# Side-chain swaps in a nanobody against a bacterial epimerase

A loop tyrosine is the landmark of this site on a putative bacterial N-acetylmannosamine-6-phosphate 2-epimerase, offering a binder both an aromatic face and a hydroxyl group. Further loops and a helical patch complete the surface.

Target sequence: MSFFNKIRGTFIVSCQALENEPLHSSEIMSKMAKAAQEGGADAIRANSVKDIKAIKQEIDLPIIGIIKRDYSDSNIFITATKRELDELFSAPVDMIALDATMRKRPRGESLEEMVEYVKKHKPEIELMADISTIEEGVRAEQIGFDCVSTTLIGYTDETVGKAVFDDEFDILKKMKEKLSVPIVAEGKLNSPELAKSALNYGADYVVVGSAITRPQLITARFKKSISE

Starting nanobody: EVQLVESGGGLVKPGGSLRLSCAASGFTLLNADLFWFRQAPGKEREFVSAIPGDGFTWNADSVKGRFTISRDNAKNSLYLQMNSLRAEDTAVYYCVTMKLKKFKTKFYWGQGTLVTVSS

Here is the predicted structure of the unmutated complex.
């Protein structure tokens, strides 16, 4: 509702720089988001309350918020617990994305309870489910997520070595058959052509991150090709 | 052209520690997706640990809290620190990278290094 009424196209840019990255700074991330807006981004996905606040001061695009935090008892790190939800409630987000995989959450938390928690305390905020499998997407829709994103394909034990574009985006075709909510393609969409293909094969939106907003990784991609 | 050479395997007692190394050549580790897999005698190979080029590390449940994957870009090397070793950790350990190839991915494997955990 709020996010989907605000977004004016299909192109989402992820602006993130973690603490160990050269561009780690809320000021830098706000400038990155402004550059993405000037380049035609329709929404921004961002990590941390501080970055989200700085970004929102510079742009007027819809914002998808996450908090990446590592927990010793879980492999889930994207908006893993109610702690991260509480923090994001204080930020100017239109949508929150959560790891919606079947993996065990930290502190014994339940994905279903986390969705109910958002709907109770901030019903105006829409929810994106970051998934690795079709079954996770079906479950996410059933428990009340507003869209499903392929963010975690290749980032779970059961999907190691896979990518969203495998077999001509077969997973997007299958998701389109099984899901009623919007489908977001994210992950290793490293070229404009690959990102466009995701839309052709069934995604309603596409997220591009490191191929646009992490110059050290962009540099490495060029260097790798030049060195091969 | 892509080569991965593991080292550091050997015999260790239960509860001990071992550090595996993987030297990469023919490509840079920066922005590379890197993995450790293992294969115990008579079993299928299984995922152990991952350090993706653009994400957080993660470990298989059976080793989480005991094994740590890391990389050193200056030495173009990948490491696996293995602590609190158990007999069931006995296996050949493989260093692995992934490359993208038009609508699919492909794994490149090292030759493996044997780790034996025994009294």
């Amino acid at each position: 509702m709020s996010f989907f009424n605000k977004i004016r196209g299909t192109f989402i840019v992820s602006c993130q720089a973690l603490e160990n990255e050269p561009l780690h700074s809320s000021e830098i991330m706000s400038k990155m988001a402004k550059a993405a807006q000037e380049g035609g981004a329709d929404a921004i996905r961002a990590n941390s309350v501080k970055d989200i606040k700085a970004i929102k001061q510079e742009i007027d695009l819809p914002i998808i918020g996450i908090i990446k935090r590592d927990y010793s008892d879980s492999n889930i790190f994207i908006t893993a617990t109610k702690r991260e939800l509480d923090e994001l409630f204080s930020a100017p987000v239109d949508m929150i994305a959560l790891d919606a995989t079947m993996r065990k959450r930290p502190r014994g938390e339940s994905l279903e309870e986390m969705v109910e928690y958002v709907k109770k305390h901030k019903p105006e905020i829409e929810l994106m489910a970051d998934i690795s499998t079709i079954e996770e997407g079906v479950r996410a829709e059933q428990i009340g997520f507003d869209c499903v994103s392929t963010t975690l394909i290749g980032y779970t034990d059961e999907t190691v070595g896979k990518a969203v574009f495998d077999d001509e985006f077969d997973i997007l075709k299958k998701m389109k058959e099984k899901l009623s909510v919007p489908i977001v393609a994210e992950g290793k969409l490293n070229s404009p052509e690959l990102a466009k293909s995701a839309l052709n094969y069934g995604a309603d939106y596409v997220v591009v991150g490191s191929a646009i907003t992490r110059p050290q990784l962009i540099t490495a991609r060029f260097k790798k090709s030049i060195s091969e | 052209e892509v080569q991965l050479v593991e080292s550091g395997g050997g015999l260790v007692k239960p509860g001990g520690s071992l550090r595996l190394s993987c030297a990469a050549s023919g490509f840079t580790l920066l922005n590379a997706d890197l993995f450790w897999f293992r294969q115990a005698p008579g079993k299928e190979r299984e995922f152990v640990s991952a350090i993706p080029g653009d994400g957080f590390t993660w470990n298989a449940d059976s080793v989480k809290g005991r094994f740590t994957i890391s990389r050193d870009n200056a030495k173009n090397s990948l490491y696996l620190q293995m602590n609190s070793l158990r007999a069931e950790d006995t296996a050949v350990y493989y260093c692995v990278t992934m490359k993208l190839k038009k609508f699919k991915t492909k794994f490149y494997w090292g030759q493996g290094t044997l780790v034996t955990v025994s009294s």

That tyrosine is the target's Y155. Numbering runs sequentially along each chain and follows no antibody scheme. All structures and outcomes here come from computation, with none measured at the bench. Every swap is in the nanobody, and each mutant is compared with the parent sequence, the best design so far.

## 1. D54N and L100I

In CDR2, D54 hydrogen-bonds to target Y155 and, through its backbone, to R214. In CDR3, L100 rests against target F165 and K188. The pair is predicted to impair binding. No reliable pose emerges, so the cause is uncertain, but the lost charge or isoleucine's earlier branching may matter.

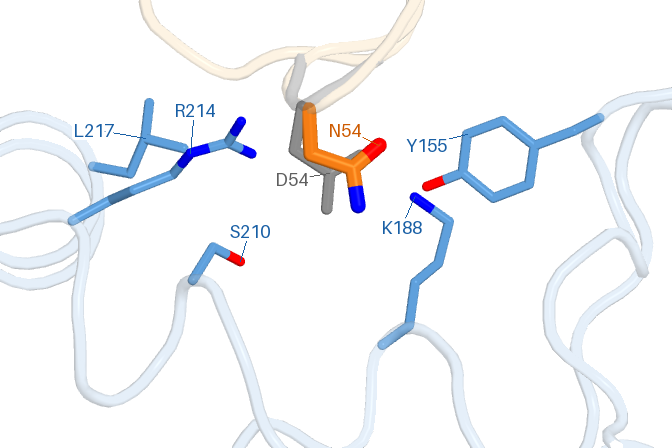
D54N overlaid on the parent's pose, with the old side chain gray, the new one orange, and target residues including Y155 and R214 blue. Each close-up shows one of several predicted models, with close polar atoms joined by dashes; the text counts only contacts that most of the models share.

## 2. F56Y and F103K

F56 in CDR2 contacts target L18, K68 and F77. F103 in CDR3 lies against target F169 and L194 and shares a backbone hydrogen bond with D167. Predicted binding is reduced, and the mutant cannot be placed with confidence. Both swaps bring polar groups to largely nonpolar surfaces, where shedding water is probably costly.

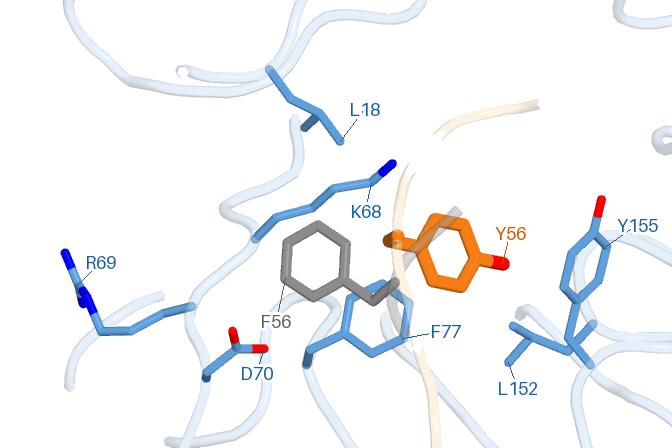
F56Y beside target L18, K68 and F77.

## 3. N31L and F103L

N31 in CDR1 touches target L217 and A220, while F103 meets target D167, F169 and L194. This mutant outperforms in silico and becomes the parent sequence.

L31 contacts target A220 and R221. L103 keeps the backbone bond to D167 without the ring's packing, and binder K99 loses its salt bridge to target E228. Leucine may suit the helix's nonpolar surface better than asparagine, but neither swap is tested alone.

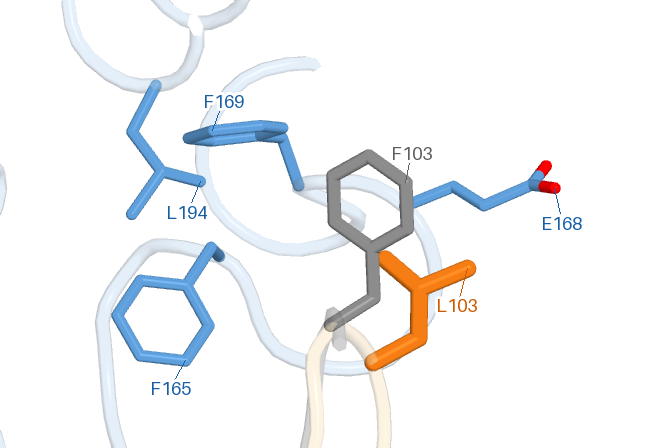
F103L near target F165, F169 and L194.

## 4. D54F and W58D

D54 bonds to target Y155 and R214. W58, also in CDR2, lies along target G154, Y155 and T156 and hydrogen-bonds to D157. The calculation strongly disfavors the mutant and yields no dependable pose. Phenylalanine cannot replace a side-chain hydrogen bond, and aspartate at 58 may be repelled by D157.

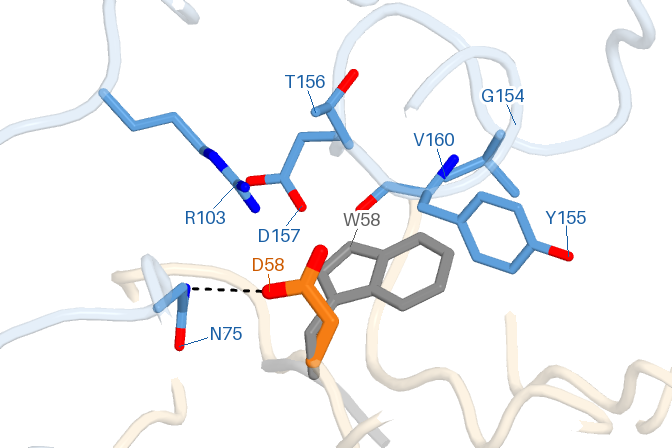
W58D with target Y155, T156 and D157.

## 5. L30R and W58Y

L30 in CDR1 leans on target A220 and K223, and W58 covers the target's Y155 loop. These swaps are predicted to destabilize the complex severely, leaving its geometry unresolved. Arginine may be unwelcome beside the positive K223, and tyrosine may fit the loop less well.

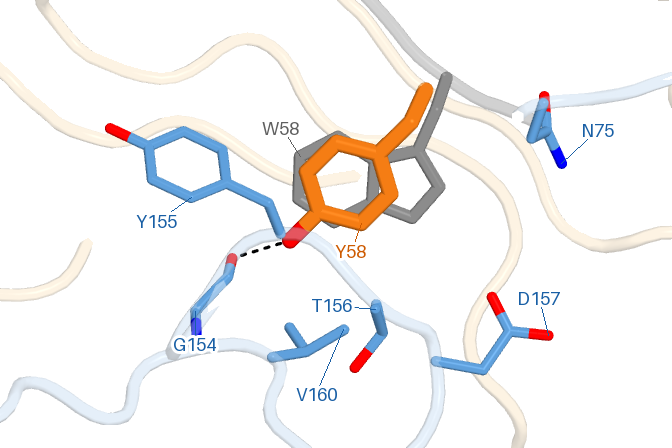
W58Y beside the target loop from G154 to D157.

## 6. W58Y and N59Y

W58 hydrogen-bonds to target D157, and its neighbor N59 bonds through its backbone to target N75. The mutant underperforms in silico.

Y58 touches target N75, Y155 and T156 but lacks the D157 bond, a plausible cost. Y59 retains the backbone bond, while binder L30 and K64 lose contact with target K223 and N75, respectively. The drop is smaller than in mutant 5, suggesting that N59Y is better tolerated than L30R alongside Y58.

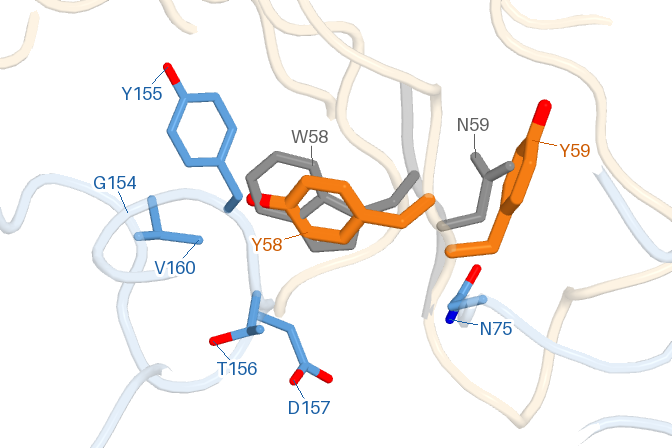
W58Y and N59Y near target N75, Y155 and D157.

## 7. W58S and K102M

W58 spans the target's Y155 loop, whereas K102 in CDR3 has no consistent partner. Predicted binding is sharply reduced, and no trustworthy pose is found. Losing the large indole ring is the likelier cause, though K102M could contribute.

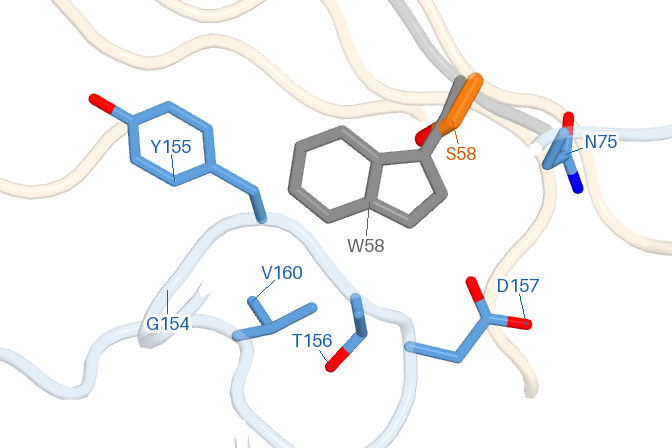
W58S with target G154, Y155 and T156.

## 8. W58S and F107Y

The same swap at the Y155 loop now accompanies one at F107, a CDR3 residue touching target G161. The mutant underperforms badly in silico. Its placement is uncertain, and any effect of the added hydroxyl cannot be separated from the loss of tryptophan.

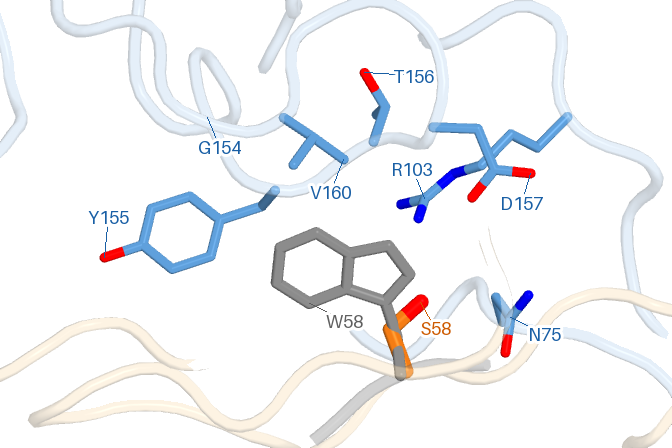
W58S near target Y155, D157 and V160.

## 9. W58S and M98Q

W58 again gives way to serine, this time with a swap at M98, which also meets target G161 from CDR3. The combination is predicted to impair binding greatly.

Q98 still contacts G161, but S58 only grazes target N75, R103 and Y155. Binder L30 shifts from target K223 to L217, and binder K64 loses target N75. Every W58S mutant falls steeply whatever its second swap, which suggests that serine is too small to cover this loop.

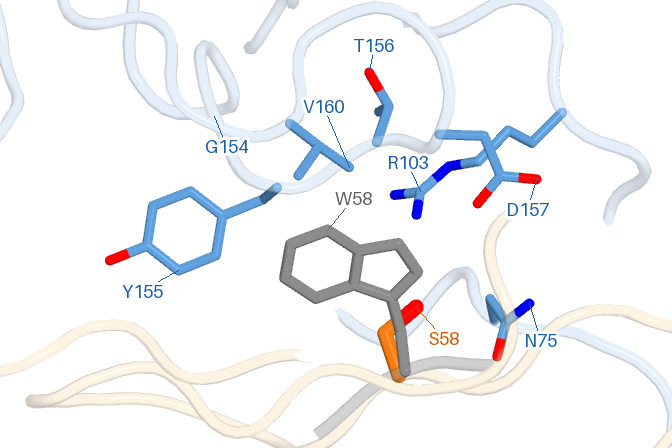
W58S among target N75, R103 and Y155.

## 10. W58F and T105P

Both original residues make hydrogen bonds: W58 to target D157, and T105 in CDR3 to the backbone of target G161. The pair is favored by the calculation and is carried forward.

F58 covers target G154, Y155, T156 and V160, while P105 merely brushes G161. Both hydrogen bonds are gone, so neither appears essential. The phenyl ring may compensate through nonpolar contact, or proline may stiffen CDR3; the contacts do not settle which.

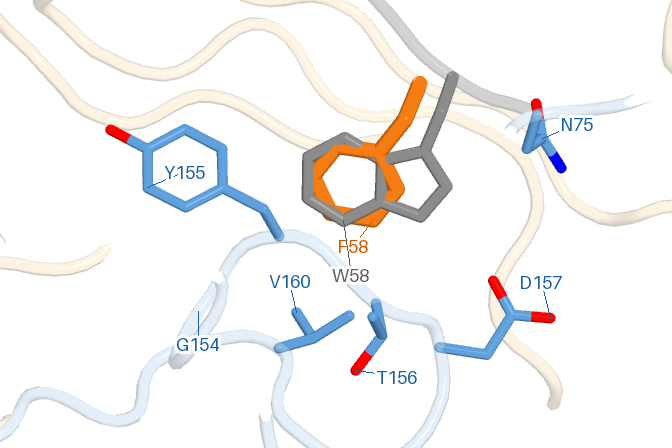
W58F with target Y155, T156 and V160.

## 11. L31Y and F56S

L31 now sits against target L217, A220 and R221, and F56 against target L18, K68 and F77. The mutant is predicted to destabilize the complex markedly, and no clear arrangement results. Tyrosine might crowd the helix, while serine probably leaves a nonpolar patch uncovered.

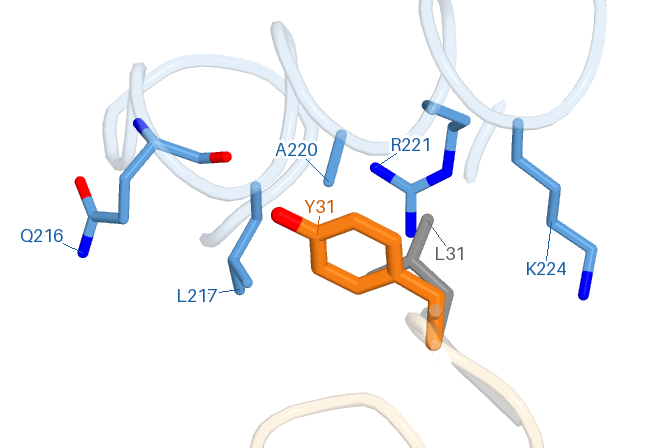
L31Y overlaid on the parent's pose near target L217, A220 and R221.

## 12. P52L and F58W

P52 in CDR2 touches target Y155, and F58 lies along the same loop. Predicted binding is greatly improved, making this the new parent sequence.

L52 contacts Y155, and W58 regains the D157 hydrogen bond while touching target Y155, T156 and V160. Binder T28 now reaches target K224, and binder K64 meets target S72 and bonds to N75, although binder F56 loses target K68. Leucine may fit Y155 more snugly, and indole combines coverage with a hydrogen-bond donor, but the credit cannot be divided.

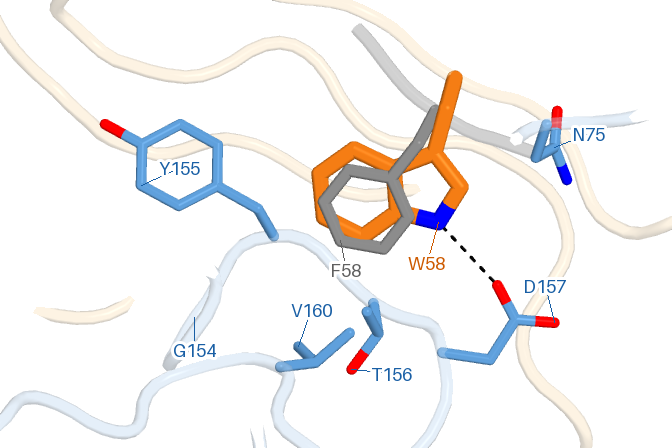
F58W beside target Y155, D157 and V160.

## 13. D33Y and F35I

In CDR1, D33 forms a salt bridge with target K188, and F35 rests on target V160. The mutant is heavily disfavored by the calculation, with no convincing pose. Tyrosine cannot preserve the charge pair, and the shorter isoleucine may not reach V160.

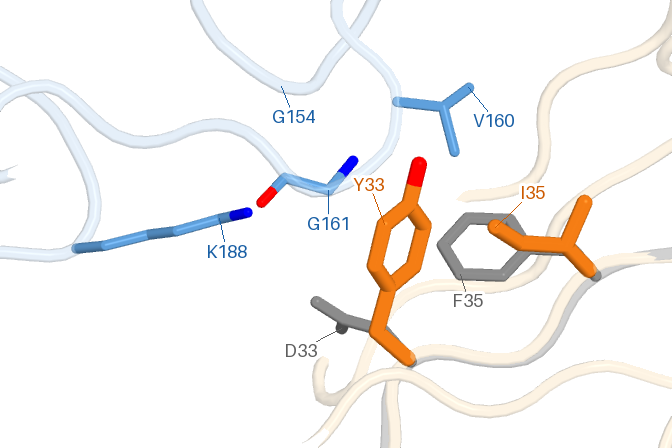
D33Y and F35I overlaid on the parent's pose near target V160 and K188.

## 14. L30V and L103V

L30 contacts target A220, K223 and K224, while L103 now nestles against target F165 and L194. Predicted binding is much reduced, and the new contacts cannot be read reliably. Valine is also nonpolar, so its shorter reach or different branching is a likely explanation.

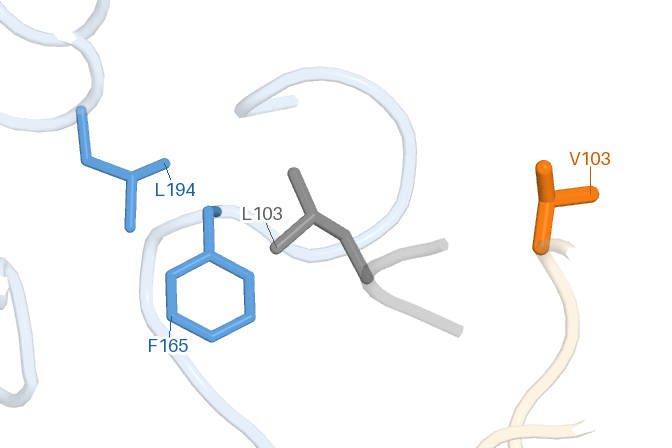
L103V overlaid on the parent's pose with target F165 and L194.

## What this target wants from a binder

Mutant 12 is the best design overall. It carries N31L, P52L, F103L and T105P, far outperforms the start in silico, and has a confidently modelled interface.

Final sequence: EVQLVESGGGLVKPGGSLRLSCAASGFTLLLADLFWFRQAPGKEREFVSAILGDGFTWNADSVKGRFTISRDNAKNSLYLQMNSLRAEDTAVYYCVTMKLKKLKPKFYWGQGTLVTVSS

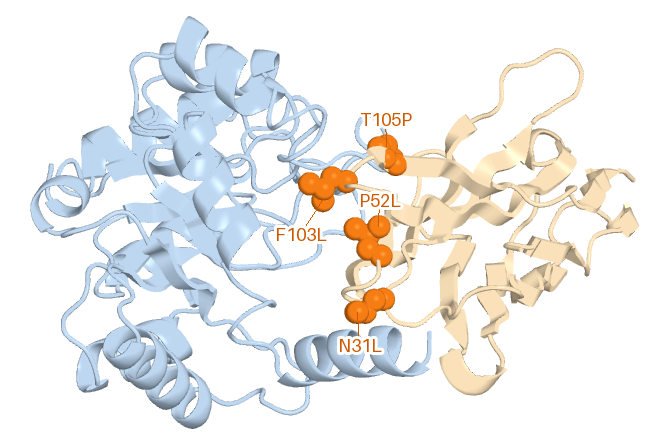
The final complex, with the target pale blue, the binder pale orange, and side chains that differ from the start as orange spheres.

The predictions favor surrounding target Y155 with nonpolar binder residues at 52 and 56, a hydrogen-bonding aspartate at 54, and tryptophan or phenylalanine at 58. They also favor binder leucines at 30 and 31 against the target helix around A220, and at 100 and 103 against target F165. Binder D33 pairs with target K188, while binder F35 and F47 cover target V160.

Because the swaps come in pairs, the warnings for single positions are inferences. The calculations argue against serine, aspartate or tyrosine at 58, against replacing the aspartates at 33 and 54, and against adding polarity at 56, positive charge at 30 or 103, or valine where those leucines reach the target.